# Nanobody design against a Photorhabdus molecular chaperone

The target is a molecular chaperone from Photorhabdus, possibly a single domain of the protein.

Target sequence: MRIIYINPTQTFELYAAGNIVMPTTHHPNFTIKNNGPAPIRAVNYWSSPFGDYNQYTFIEIQPGETKSLQRLPNPVYFYKVVVINLSGYQYAEAEVTELYPSPHPAL

The site combines a strand surface, including Ala16, Phe78 and Lys80, with loops spanning Asn19 to Val21 and Ser48 to Tyr53. The binder was a 115-residue nanobody, numbered sequentially rather than by an antibody scheme.

Starting sequence: EVQLVESGGGLVQAGESLRLSCAASGSLSNVEWIGWYRQPPGKQREGVAAIDRDGNTAYAESVKGRFAISKANAKNTVYLQMNSLRPEDTAVYYCKVNDVFGSYWGQGTQVTVSS

Modelled complex:
């Protein structure tokens, strides 16, 4: 578990991994508790070589809430998770726990 | 935001070599990958070569064995060494950095290979 701080208008890069040679499913799920005062959104993205990042899914977490963001189930070359402060004037404090799901069998 | 400036293009004869440079305004060490693309006359932009943060590389089939991408993090610069150039390599060459907020492209450098 770690604590992050996201300033107003900031997008915080929580996780980034990958390589251009081989896709993988070895990326964490995140459980995020929003200590407030600002609401936040966590978004995950994936990309392939020569491609742009694509959004997979997101969660919105109000002050006092705890929610989990699941990784893509498919192998991807690059994977990112960002946390966005949805307030223009309040900071956000969040508690973040990561968990790597069991890897898929090698294909 | 990273600004990218390509250089090193020019007019060369078939079989000659060129080295392109892509200078970045910010650090390249945290960028997941950087790529070279090209746009031949009258055609769509296509991927050419890419290098990731760990130094792994990928190439378009048409350039494998002739082109080599490299990165100098201390100089915030990515290079494309182009050997055994062919007329079909004639294009505007662009470098690109991806981020979740969008793609960052250079303005391009012209490479013209005469027969």

All structures and binding effects here are a model's predictions, and none was measured. Each variant was built on the best design so far and compared with it.

## 1. V100G

The V100G variant was predicted to be a far weaker binder than the starting design. Val100, in CDR3, had rested against the target's Tyr45, Tyr53 and Lys80. With glycine the binder could not be placed reliably, perhaps because the loop lost a hydrophobic contact and became more flexible.

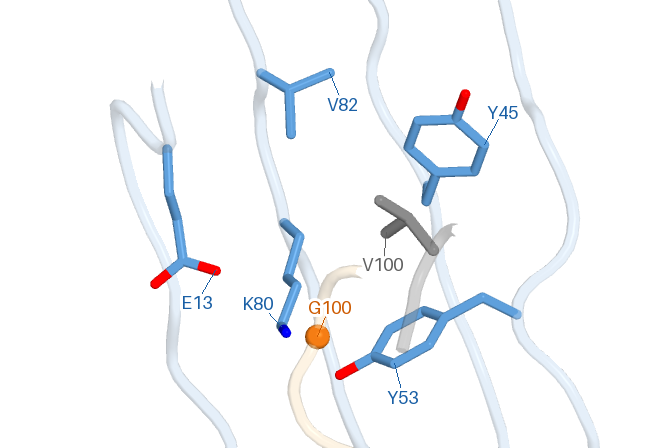
V100G, overlaid on the earlier pose, near target Tyr45, Tyr53 and Lys80, with the old side chain gray, the new orange and target residues blue. Throughout, dashed lines are the polar contacts of just the one model drawn; the discussion ignores those that don't recur across predictions.

## 2. R53K

Per the model, R53K probably left affinity about the same. Arg53 in CDR2 only grazed the target's Ala16, and lysine kept the charge without a lasting contact. Arginine was retained.

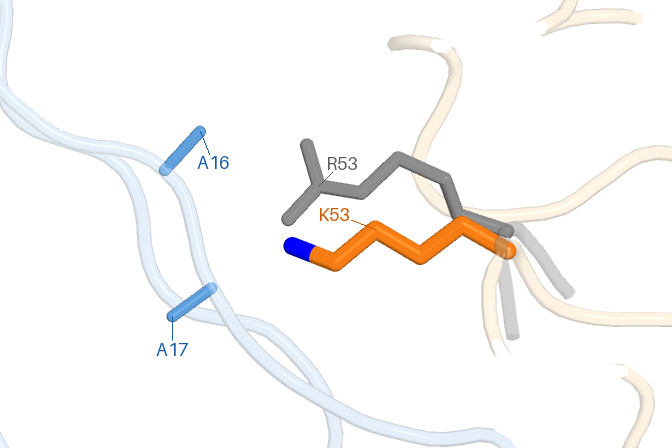
R53K near target Ala16 and Ala17.

## 3. S103L

With S103L, the binder was expected to bind much less strongly. Ser103 in CDR3 had hydrogen-bonded to the target's Asp52, and the leucine variant had no dependable pose. A nonpolar side chain probably made a poor neighbor for that carboxylate.

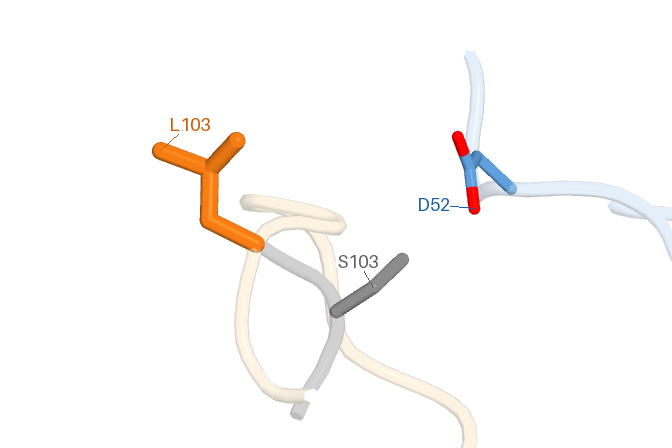
S103L, overlaid on the earlier pose, beside target Asp52.

## 4. E32L/T57L

The modeled complex suggested that E32L/T57L scarcely changed binding. In CDR1, Glu32 had lain against the target's Ala16 and Phe78, and leucine reached Ala17 and Lys80 as well. Position 57, in CDR2, brushed the target's Ile20 and Val21 with either side chain. The extra contact brought no net gain, and neither substitution was kept.

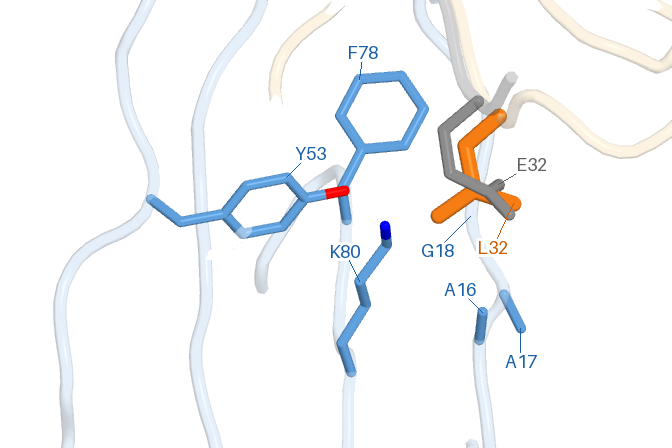
E32L among target Ala16, Ala17, Phe78 and Lys80.

## 5. A58L/S103K

The A58L/S103K variant was predicted to bind more strongly, and both substitutions were carried forward. In CDR2, Ala58 had touched only the target's Ile20, whereas leucine also reached Pro49 and Phe50, plausibly covering that hydrophobic patch better. Lys103 lost serine's hydrogen bond and made no steady contact here, though its charge may have suited the target's Asp52 better than leucine had. Neither substitution was tested alone.

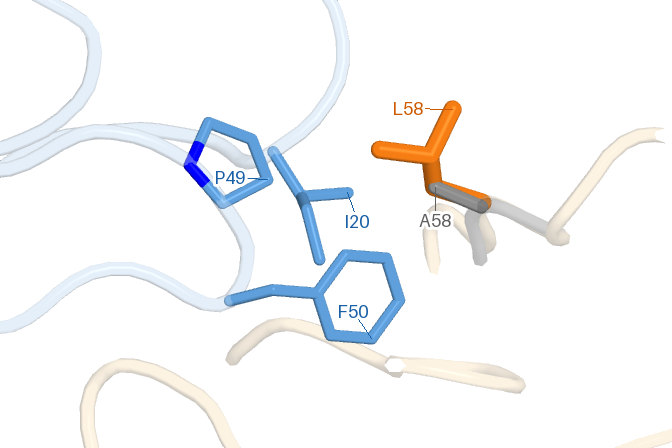
A58L beside target Ile20, Pro49 and Phe50.

## 6. A50Y

According to the model, A50Y probably lowered affinity sharply. Ala50 in CDR2 had sat against the target's Ile20 and Phe50, and with tyrosine no convincing complex emerged. The space was likely too tight for a large side chain.

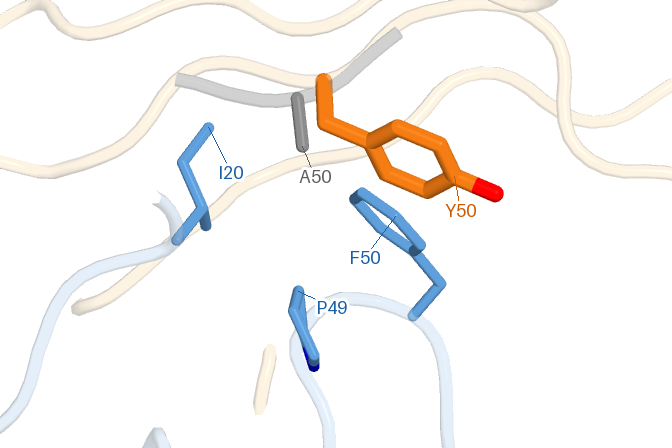
A50Y near target Ile20, Pro49 and Phe50.

## 7. D52R/L58A

A binder carrying D52R/L58A was expected to bind far less strongly, and its position on the target became uncertain. The binder's Asp52, in CDR2, had contacted the target's Asn19 and Ile20 and hydrogen-bonded to the Ile20 backbone. Leu58 had covered the hydrophobic patch. Since alanine at 58 had been compatible with the starting pose, the long, oppositely charged arginine was the likelier cause.

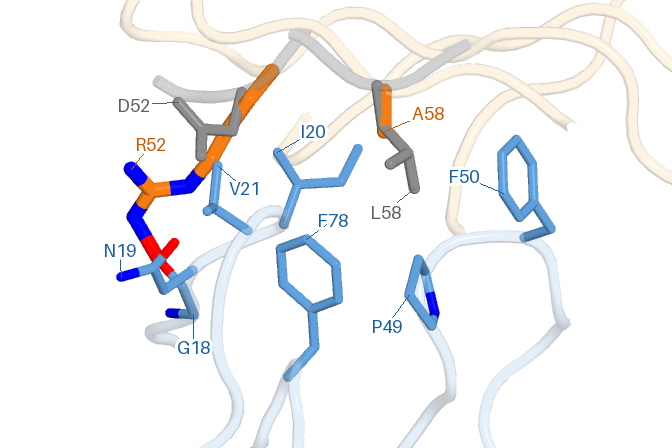
D52R/L58A near target Asn19, Ile20, Pro49 and Phe50.

## 8. T57L/N98R/F101L

Modeling suggested that T57L/N98R/F101L tightened binding, and this became the best design so far. In CDR3, Arg98 kept asparagine's hydrogen bond to the target's Gly51 backbone, added one to Ser47, and lay against Tyr53 and Phe78. Arginine's long, flat-tipped side chain suits such mixed polar and aromatic surroundings. Leu101 touched the target's Glu13 where phenylalanine had touched Thr11, while position 57 stayed peripheral.

Elsewhere, Glu32 gained contact and a hydrogen bond with the target's Tyr53, Trp33 gained a hydrogen bond to the target's Pro49 backbone, and Val100 left the target's Tyr45 and Tyr53. Arg98 was a plausible contributor, but its effect was never isolated.

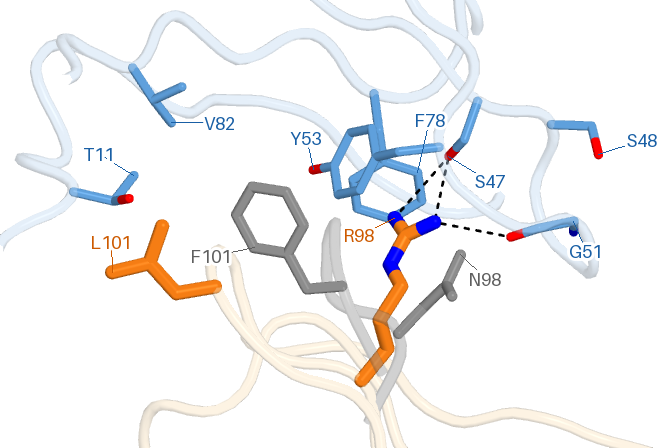
N98R/F101L near target Thr11, Ser47, Gly51, Tyr53 and Phe78.

## 9. A50R/N56D/L57N

The A50R/N56D/L57N variant was a much weaker binder in the prediction, with no trustworthy placement. Ala50 had contacted the target's Phe50, Asn56 had rested on Ile20 and Val21, and Leu57 had skimmed that same pair. Crowding at 50 would agree with the tyrosine result, but the new charges beside hydrophobic residues may also have mattered.

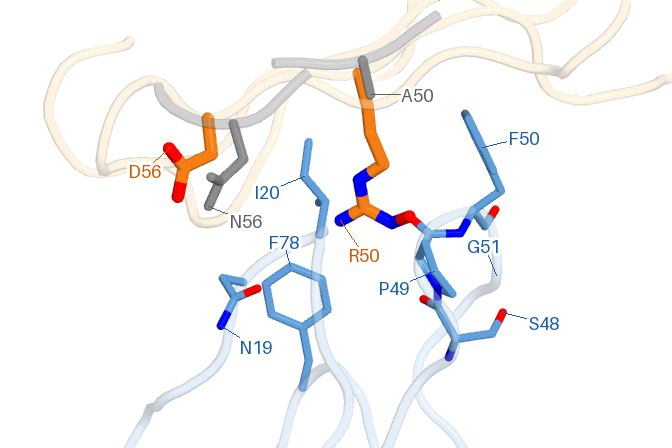
A50R/N56D near target Asn19, Ile20 and Phe50.

## 10. E32T/L101I

Per the model, E32T/L101I probably reduced affinity greatly. The shorter Thr32 lost glutamate's hydrogen bond to the target's Tyr53 and its packing with Tyr53 and Phe78. Ile101 met the target's Thr11 instead of Glu13, and Val100 lost the target's Glu13 and Ala16. New hydrogen bonds from Arg98 to the target's Ser48 and Pro49 backbone did not compensate. Reach may matter at 32, where leucine had earlier been tolerated, although Ile101 could share the blame.

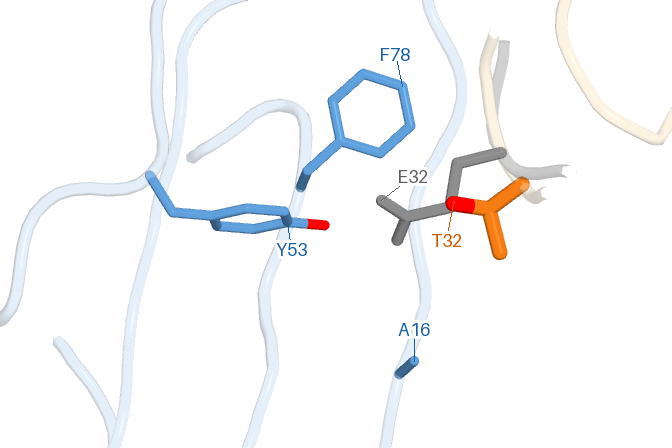
E32T near target Ala16, Tyr53 and Phe78.

## 11. D99L

With D99L, the binder was expected to bind more strongly, and the substitution was kept. In the starting design, Asp99 in CDR3 had formed a salt bridge with the target's Lys80 while lying near the like-charged Glu13. By this stage it merely brushed the target's Tyr53, as did leucine, and Leu101 lost its Glu13 contact in the variant. The contacts did not explain the gain, though shedding an unpaired charge might have helped.

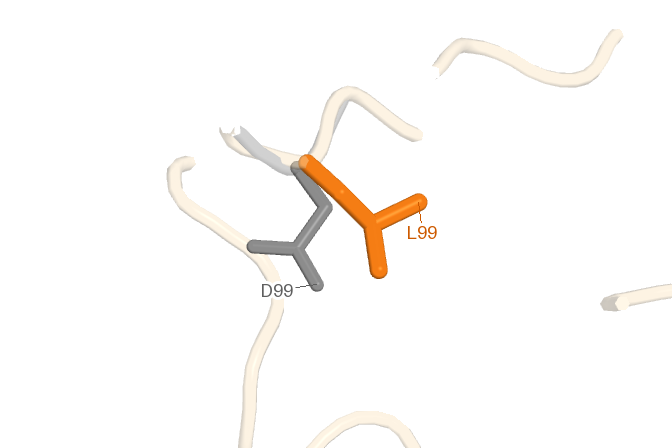
D99L, with no target residue close enough to draw.

## 12. R53K

The modeled complex suggested that R53K again left binding essentially unchanged. Neither side chain at this CDR2 position held a contact with the target, and arginine stayed.

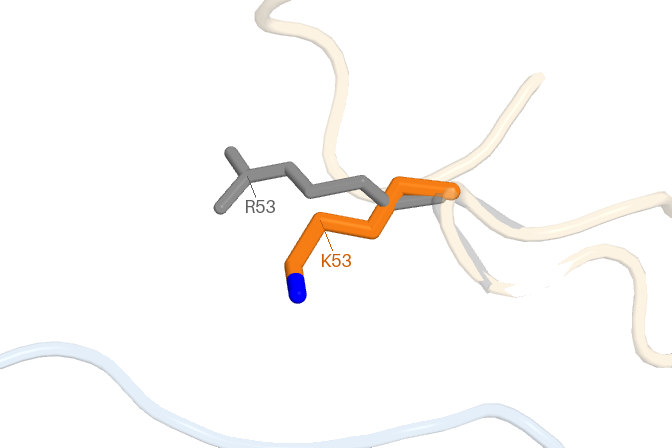
R53K, with no target residue within drawing range.

## 13. L57V/L58I

The L57V/L58I variant was predicted to be a roughly equivalent binder and was not adopted. Val57 skimmed the target's Ile20 and Val21 as leucine had. Ile58 kept the target's Ile20 and Phe50 but lost Pro49, and the binder's Asp52 slipped off the target's Asn19. A hydrophobic side chain of similar size apparently sufficed at 58.

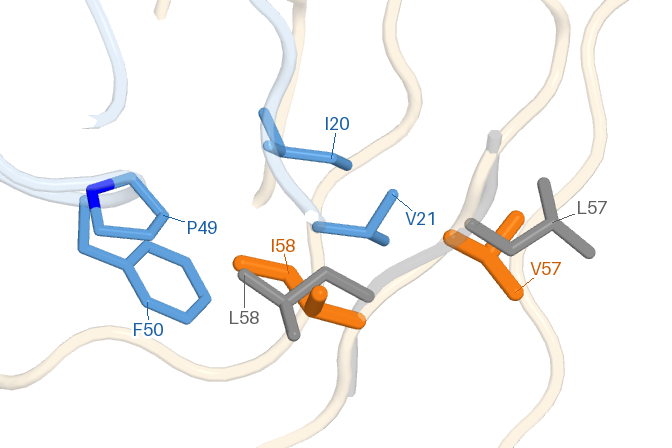
L57V/L58I near target Ile20, Val21, Pro49 and Phe50.

## 14. N56A/L58G

In the model, N56A/L58G probably lowered affinity. Ala56 only grazed the target's Ile20 and Val21, where asparagine had packed. Gly58 gave up the target's Pro49 and kept only faint contact with Ile20 and Phe50. Together, the smaller residues presumably left this hydrophobic surface poorly covered.

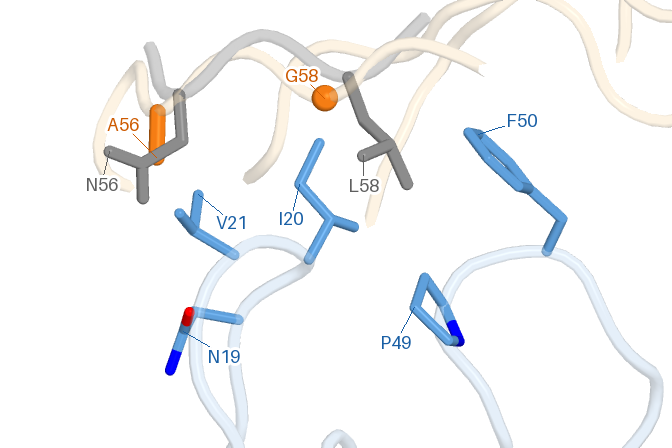
N56A/L58G near target Ile20, Val21, Pro49 and Phe50.

## 15. S29T

A binder with S29T was expected to bind about as strongly as the best design so far. Neither serine nor threonine at this CDR1 position engaged the target steadily, and serine was retained.

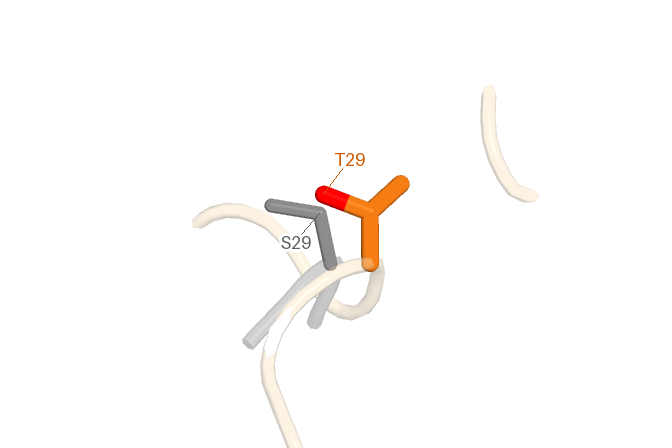
S29T, with no target residue near enough to show.

## 16. S29I/L99Q/V100G

The modeled complex suggested that S29I/L99Q/V100G loosened binding greatly. Position 29 stayed clear of the target, and Gln99 lost leucine's light touch on the target's Tyr53. Gly100 kept a backbone hydrogen bond to the target's Lys80 but lost valine's packing with Glu13, Ala16 and Lys80. Glu32 traded the target's Phe78 for a salt bridge with Lys80, and Leu101 moved onto the target's Tyr45 and Tyr53. Given the first variant, Gly100 was the leading suspect.

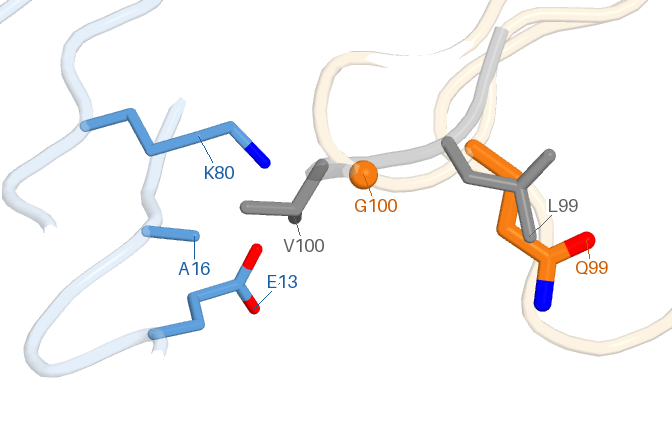
L99Q/V100G near target Glu13, Ala16 and Lys80.

## The best design and what the target wants

Variant 11 was the best overall. It carried T57L/A58L/N98R/D99L/F101L/S103K and was predicted to bind far better than the starting design, with a confidently modeled interface.

Final sequence: EVQLVESGGGLVQAGESLRLSCAASGSLSNVEWIGWYRQPPGKQREGVAAIDRDGNLLYAESVKGRFAISKANAKNTVYLQMNSLRPEDTAVYYCKVRLVLGKYWGQGTQVTVSS

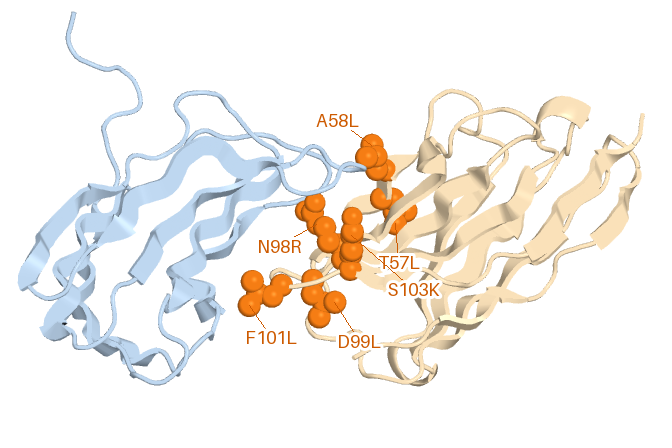
The final complex, with the target pale blue, the binder pale orange and the substituted side chains as orange spheres.

The predictions favored close coverage of the target's Ile20, Pro49 and Phe50. On the binder, this meant a small alanine at 50, leucine or isoleucine at 58, and Asp52 and Asn56 along the target's Asn19 to Val21 loop. Trp33 and framework Tyr37, never varied, packed against the target's Phe50 and hydrogen-bonded to that loop's backbone.

Around the target's Tyr53 and Phe78, the favored design used long polar side chains, Glu32 and Arg98, that could both pack and hydrogen-bond. Val100 supplied hydrophobic contact with the target's strands, and Leu101 touched its Thr11. Leucine was preferred to aspartate at 99 despite little direct contact. In the final model, the binder's Lys96 and Lys103 both formed salt bridges with the target's Asp52.

The predictions argued against bulk at binder position 50, glycine at 100 and leucine at 103. On evidence from combined substitutions only, they also disfavored arginine at 52, threonine at 32 with isoleucine at 101, and shrinking 56 and 58 together. Conservative changes at the peripheral positions 29, 53 and 57 appeared to offer little.